# Reshaping a minibinder against a pyridoxamine 5'-phosphate oxidase domain protein

The target is a pyridoxamine 5'-phosphate oxidase N-terminal domain-containing protein from an Acidobacteriota bacterium.

Target sequence: MKNIYKEYFAFMKKAKSVYISSVDENTKPEISYSPCVVDDEKNVYILVSDLSKRTSSLVQGRNVSLMFIEPEDQCEDLYVRIRLIFECSTKQIERKTEKWNEQIPVFLDKFGDIINILKSLRDFKMFCFSPVSGSYVKGFGKAYTIEGGALDQISHVNFSTNQKM

Starting binder sequence: SKVYSPAEIEFLFKANAVRQDYRGGKLSSREAQKALYALLDEYKGKISDDVLSLLAAAIPNPDDNVEDKFDEAVAEAKAQS

Backbone model:
Amino acid sequence: MKNIYKEYFAFMKKAKSVYISSVDENTKPEISYSPCVVDDEKNVYILVSDLSKRTSSLVQGRNVSLMFIEPEDQCEDLYVRIRLIFECSTKQIERKTEKWNEQIPVFLDKFGDIINILKSLRDFKMFCFSPVSGSYVKGFGKAYTIEGGALDQISHVNFSTNQKM
Amino acid sequence: SKVYSPAEIEFLFKANAVRQDYRGGKLSSREAQKALYALLDEYKGKISDDVLSLLAAAIPNPDDNVEDKFDEAVAEAKAQS
Repeated sequence: MKNIYKEYFAFMKKAKSVYISSVDENTKPEISYSPCVVDDEKNVYILVSDLSKRTSSLVQGRNVSLMFIEPEDQCEDLYVRIRLIFECSTKQIERKTEKWNEQIPVFLDKFGDIINILKSLRDFKMFCFSPVSGSYVKGFGKAYTIEGGALDQISHVNFSTNQKM
Repeated sequence: SKVYSPAEIEFLFKANAVRQDYRGGKLSSREAQKALYALLDEYKGKISDDVLSLLAAAIPNPDDNVEDKFDEAVAEAKAQS
């Protein structure tokens, strides 16, 4: 289980973007994608404009599901494509706070000079997604649940109809 | 209700021209992206942040709301020019 913890964490830290699933005020499903940075506590940060429709749901603090997924062209069998899914709480990170000032250099290092423009524009907001629980799939019969405050309580998912009985 | 400066009108028209060249097949997606990034860099500090944001918001995560706001700004700039 330590190896699964290290693997999923390396997988998400390596990612440059994340898929984001949420619901709007009418409980209609929404899906989007954003470049992201990941910190050592598995928090996931994005920069997004207030002009985008999806930002309304995030400003209201609605929880999201995140998916990190193996690139399709690097996957040999798409039915067992490597993926990591988190259920997350959502929080806006205000400008001129310690967290804002810590994460902007990480965005700059990862994404370059476009961040110098985006950070200067007041309509661009930073959101932090904090995982509460998750799942990690790395192959057939290799599915795991992720729980606990440190997200280190990892359990193998049994396929009782397929695996033994 | 916003009165655009001459630089802001110029920016909006140049950005719209890049968008139209892409739609008409004159520019590839990557050529259009490069041109729009260059416009952001050129006009940063020369126009209001609100006008710059109309383009900046569309590049990373375009949607119909962002596109509509940009089109409204272009139409208003035409009326003022």

Every structure and binding outcome described here was predicted by computer, and none was measured.

## Helix 4 and the target loop around K53

The first step, D64E in the binder's helix 4, left predicted binding about the same. D64 had only grazed the target's K53. Glutamate carries the same negative charge on a longer side chain, but here it found no stable partner on the target. The starting design remained the current lead.

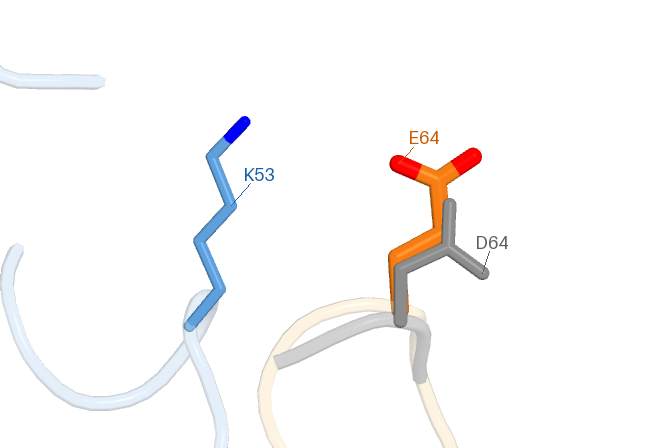
The binder's D64E beside the target's K53, with the old side chain in gray, the new one in orange and the target in blue. In every panel, a dashed line is a polar contact in that particular model; the description keeps to bonds found in a majority of the models.

D41F + N65P came out behind in the prediction and was dropped. In helix 2, D41 had been in marginal contact with the target's I117. In helix 4, N65 had hydrogen-bonded to the backbone of the target's L51 and rested against K53. The variant could not be placed reliably on the target. Proline cannot donate a hydrogen bond and restricts the backbone, while phenylalanine adds considerable bulk, so either change could have been responsible.

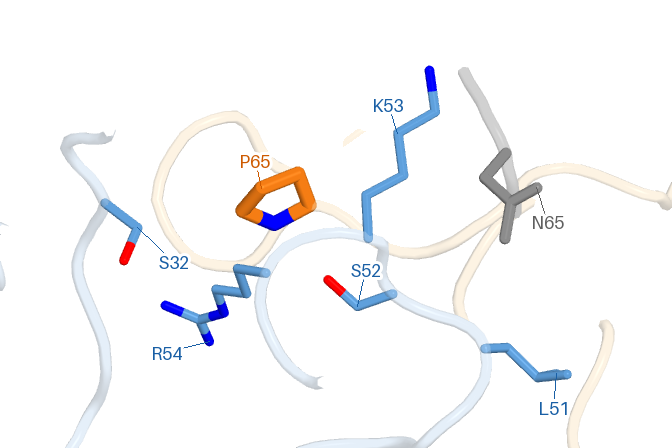
N65P, with the variant laid onto the earlier design's pose, near the target's S32, L51, S52, K53 and R54.

## Helix 3 and its surroundings

A57L, in helix 3, was predicted to impair binding, and the current lead kept its alanine. A57 had packed against the target's L51, whereas the leucine variant had no dependable bound position. Both side chains are hydrophobic, so size is the likely explanation. An alanine that already touches the target may mark a place with little room to spare.

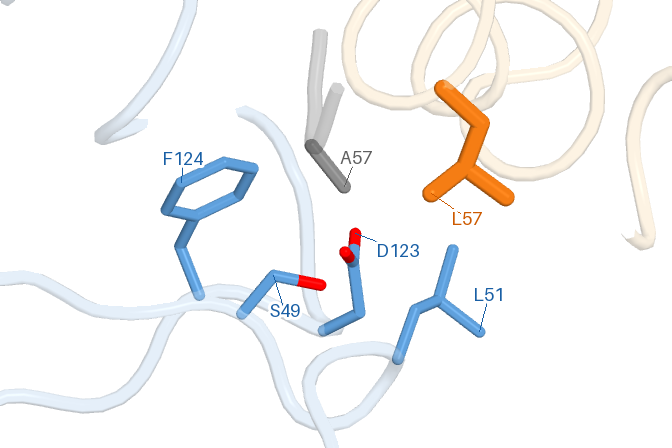
A57L, with the variant laid onto the earlier design's pose, among the target's S49, L51, D123 and F124.

P60A, at the end of helix 3, was predicted to improve binding and became the current lead. The proline had made no lasting contact, but the alanine packed against the target's F124. Its neighbors gained too: the binder's N61 settled against V48 and hydrogen-bonded to the backbone of S49, and the binder's D63 packed on S52. Removing the proline ring probably let the helix end and the following loop fit the target more closely.

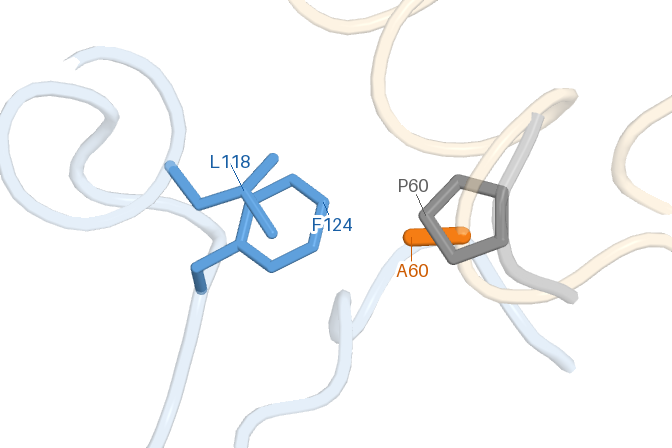
P60A beside the target's L118 and F124.

The next step, Y37L + S53M, fell behind the current lead in the prediction and was set aside. Y37, in helix 2, had leaned on the target's I114, and S53, in helix 3, had hydrogen-bonded to the target's D123. No trustworthy complex emerged for the variant. Methionine lacks the hydroxyl that lets serine pair with a carboxylate, which is a plausible cost, although this step could not separate the two changes.

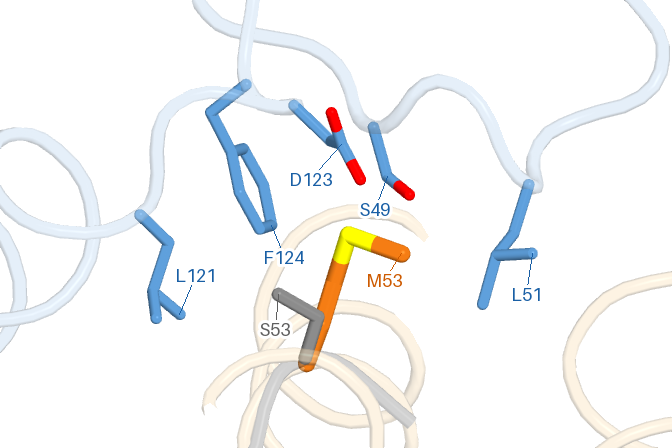
S53M amid the target's S49, L51, L121, D123 and F124.

With P6K, predicted binding was essentially unchanged, and the change was not kept. This position lies in helix 1, where neither proline nor lysine held a contact with the target. The added positive charge apparently had nothing to act on.

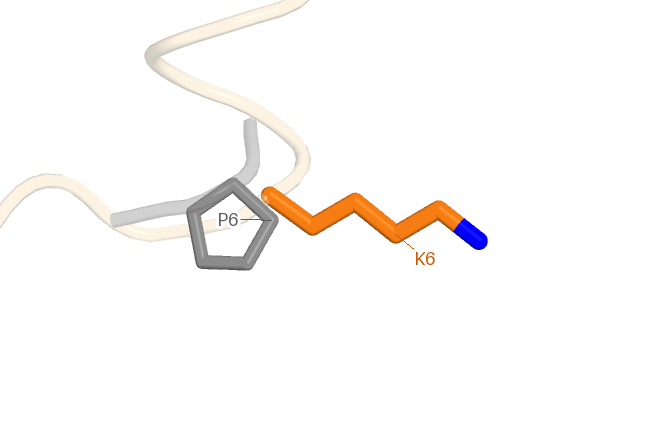
P6K, with no target residue close enough to be drawn.

S53I + N65E came out far behind in the prediction and was discarded. The binder's S53 had hydrogen-bonded to D123, and its N65 to the backbone of L51. The bound arrangement of the variant was too uncertain to interpret. Isoleucine offers no hydroxyl to an aspartate, and a charged glutamate cannot donate a hydrogen bond as asparagine can. Both positions had now appeared in two unfavorable pairs, but neither had been changed alone.

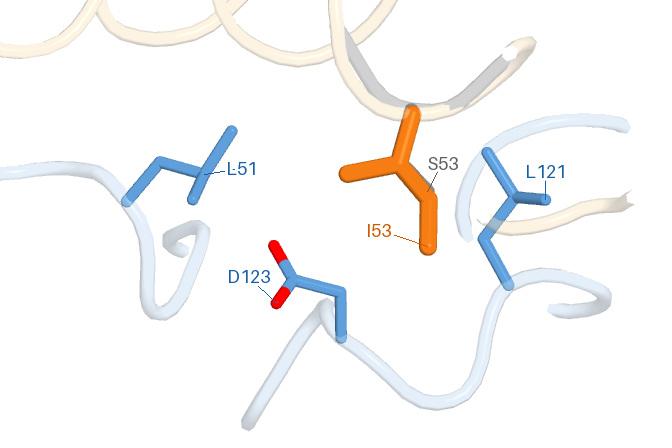
S53I near the target's L51, L121 and D123.

## The contacts of helices 2 and 3

D41V made no appreciable difference in the prediction, so the current lead stayed. Like the aspartate, the valine only brushed the target's I117, and the binder's neighboring L40 lost its packing against that residue. A hydrophobic side chain suits an isoleucine in principle, but this one seemed too peripheral to add much.

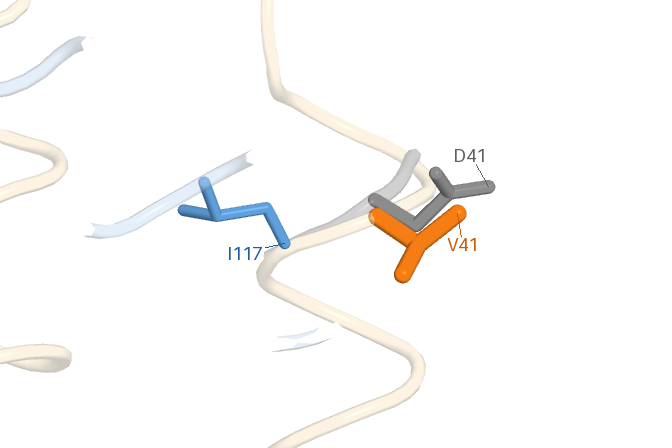
D41V next to the target's I117.

D50T + L54I, both in helix 3, finished level with the current lead in the prediction and was not adopted. Threonine gave up the salt bridge between D50 and the target's R122, while isoleucine skimmed the target's L51 just as leucine had. The binder's A60 picked up a contact with L118. Either the salt bridge was worth little, as is common for exposed ion pairs, or other adjustments offset its loss.

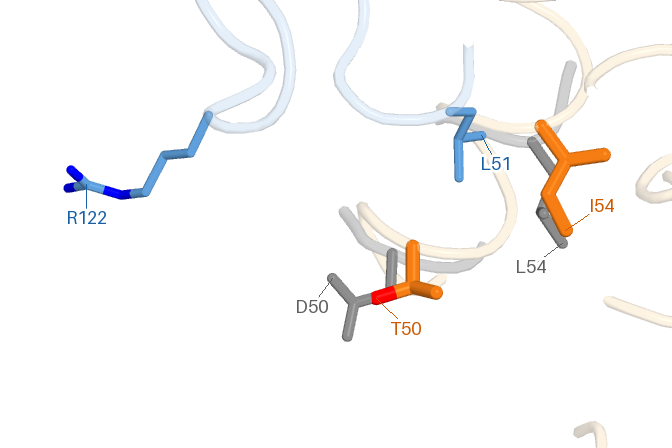
D50T + L54I with the target's L51 and R122.

L40K + A56N was predicted to impair binding severely and went no further. L40, in helix 2, had packed against the target's I117, and A56, in helix 3, against F124. The variant yielded no reliable docked structure. Both changes put polar groups against hydrophobic side chains, where shedding water is costly without a new bonding partner. That could explain the result, though the share of each change is unknown.

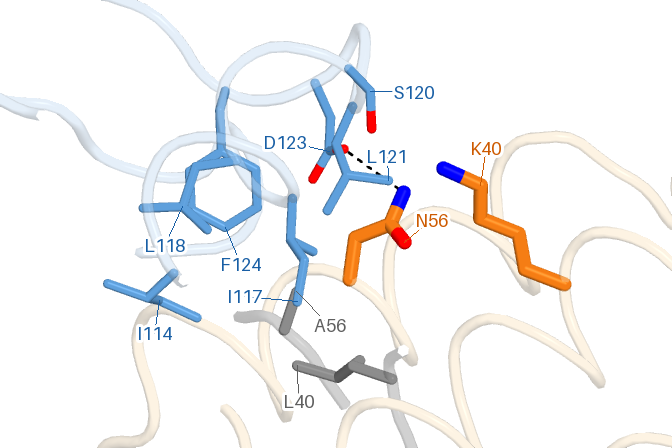
L40K + A56N facing the target's I114, I117, L118, S120, L121, D123 and F124.

## Helix 4 against L51, S52 and K53

D64E + V66T came out far ahead in the prediction and became the current lead. D64 had held no stable contact in the previous lead, whereas E64 formed a salt bridge with the target's K53. T66 packed on L51 and S52 as the valine had, keeping a similar branched shape while adding a hydroxyl. Elsewhere, the binder's K44 gained contact with I117 and its A60 with L118. N65 lost its hydrogen bond to the backbone of L51, so that bond was evidently dispensable here.

The salt bridge is an appealing explanation, but D64E alone had neither formed it nor helped in the starting design. The glutamate may have needed V66T, the earlier P60A or both to position it, and the gain belongs to the pair.

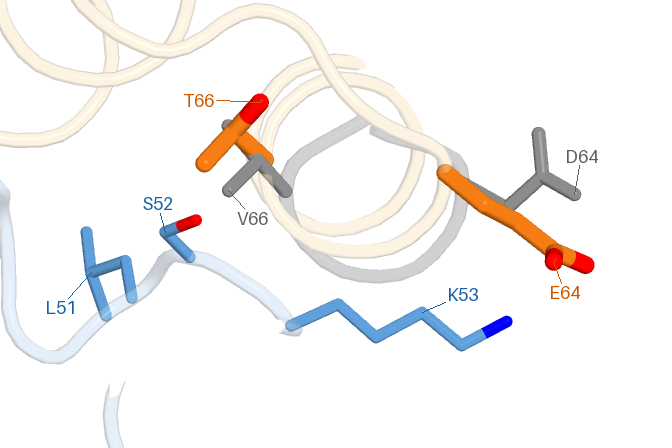
D64E + V66T against the target's L51, S52 and K53.

## Around the target helix from D113 to S120

L36F, in helix 2, was predicted to improve binding and was carried forward. Neither leucine nor phenylalanine made steady contact with the target. The binder even lost the contact of A60 with L118 and those of N61 with V48 and S49. The contacts therefore do not explain the gain, and an effect on the binder's own packing is only a possibility.

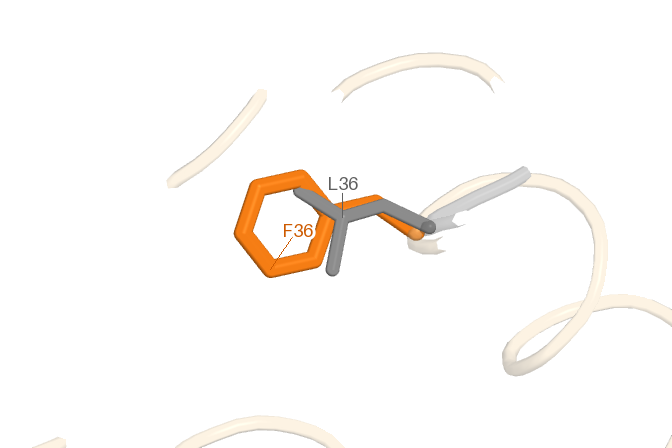
L36F, with no target residue near enough to be shown.

Y37L + D41V then moved ahead in the prediction and took over as the current lead. Y37 had packed on the target's I114, and L37 reached both I114 and D113. V41, like D41, made only glancing contact with I117. The contacts of A60 with L118 and of N61 with V48 and S49 returned, while the binder's K69 lost its packing on L51.

A smaller aliphatic side chain at position 37 may have let the two helices sit together better. D41V alone had been neutral, which points toward the leucine, but that test used an earlier lead. The result also made S53M the likelier source of trouble in Y37L + S53M.

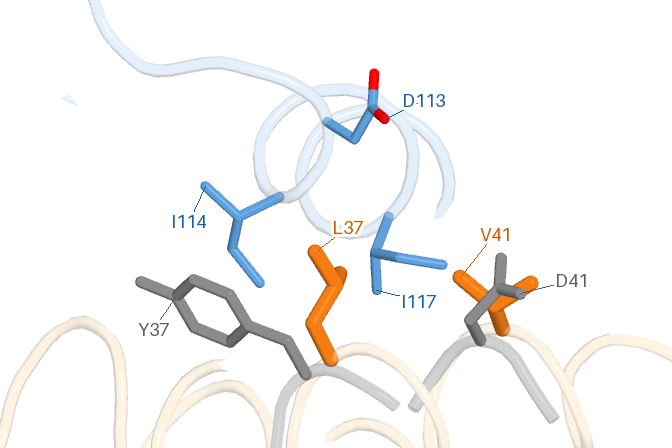
Y37L + D41V alongside the target's D113, I114 and I117.

L52F, in helix 3, left the design far behind in the prediction, and leucine was retained. L52 had packed on the target's L121, and the phenylalanine touched both L121 and I117. However, the binder's L37 lost contact with D113, and its D49 with L121. The larger, rigid ring may have wedged the neighboring surfaces apart, showing how one residue can touch more of the target while the overall fit suffers.

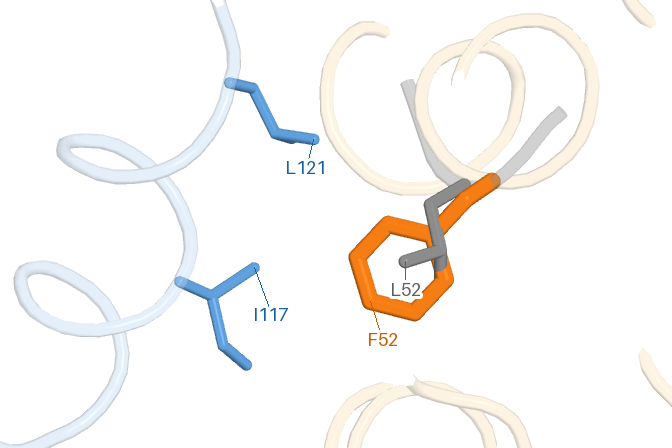
L52F against the target's I117 and L121.

## The binder's loops and their neighbors

For D63F + T66V, the prediction was sharply impaired binding, and the pair was rejected. D63, in the loop before helix 4, had hydrogen-bonded to the target's S52 and the backbone of K53 while packing on both. Phenylalanine did none of this and merely grazed the target's Y33. V66 kept contact with L51 but not S52. The salt bridge from E64 to K53 disappeared, although the binder's K69 regained L51.

Earlier leads had tolerated valine at position 66, so the loss of the aspartate's hydrogen bonds is a strong suspect. Still, the step also undid half of a favorable pair, and both changes may have contributed.

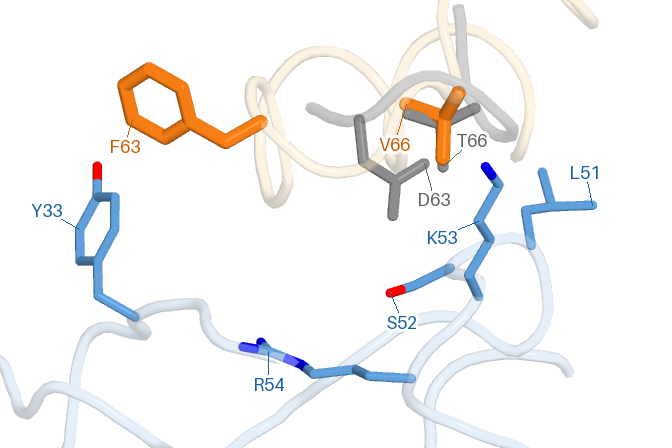
D63F + T66V near the target's Y33, L51, S52, K53 and R54.

N61W + T66Y also landed far behind in the prediction and was not kept. The loop residue N61 had packed on the target's V48 and hydrogen-bonded to the backbone of S49, while T66 had fitted against L51 and S52. With the two aromatics, no convincing bound arrangement was found. They were probably too bulky for sites occupied by compact polar residues, though either could have caused the problem alone.

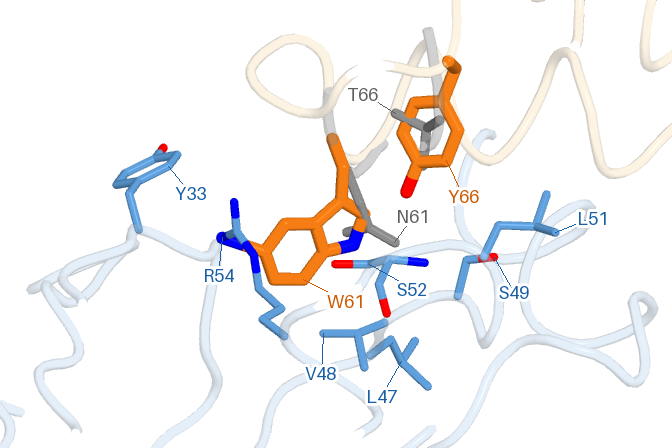
N61W + T66Y among the target's Y33, L47, V48, S49, L51, S52 and R54.

K44L, in the loop after helix 2, was predicted to impair binding greatly, so the lysine stayed. In the current lead, K44 had hydrogen-bonded to the target's S120, whereas leucine made only faint contact with I117 and S120. Shorter and without an amino group, it apparently gave up a polar link and gained little packing in return.

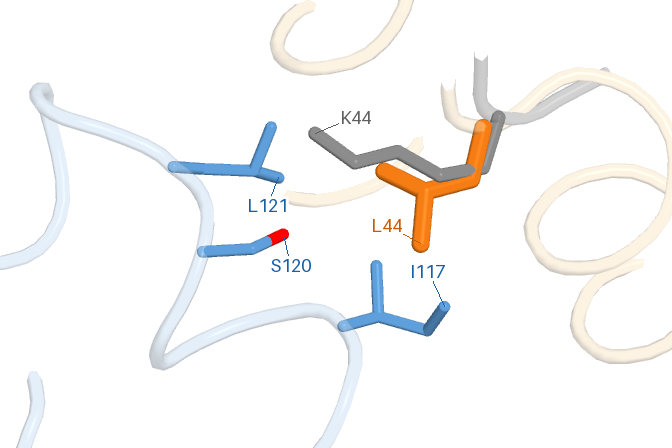
K44L near the target's I117, S120 and L121.

## What the target wants from a binder

The best design overall carried L36F + Y37L + D41V + P60A + D64E + V66T. It came out far ahead of the starting design in the prediction, with a confidently modelled interface.

Final binder sequence: SKVYSPAEIEFLFKANAVRQDYRGGKLSSREAQKAFLALLVEYKGKISDDVLSLLAAAIANPDENTEDKFDEAVAEAKAQS

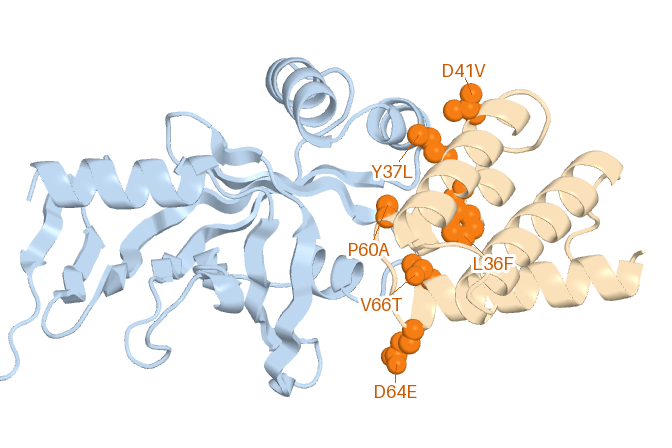
The whole final complex, with the target in pale blue, the binder in pale orange and the side chains that differ from the start as orange spheres.

The predictions favored closely sized hydrophobic side chains against the target's I114, I117, L118, L121, F124 and L51. Binder leucines at 37, 40 and 52 met I114, I117 and L121, respectively. Alanines suited the closer approaches, with A56 on F124, A57 on L51, and A60 on L118 and F124. F36 was also favored, though it made no steady contact.

Around this patch, the predictions favored polar residues with specific partners. The binder's K44 bonded to the target's S120, S53 to D123, and N61 to the backbone of S49. Along the target's loop, D63 bonded to S52 and the backbone of K53, E64 paired with the charge of K53, and the compact T66 rested on L51 and S52. Apart from K44, the support for these polar choices came from paired changes and is less certain.

The clearest things to avoid, according to the predictions, were extra bulk at binder positions 52 and 57, proline at 60 and leucine at 44. Paired changes also argued against polar groups at 40 and 56, large aromatics at 61, 63 and 66, hydrophobic replacements for S53, and proline or glutamate at 65. The changes tried at 6, 50 and 54 made little predicted difference, as did valine alone at 41.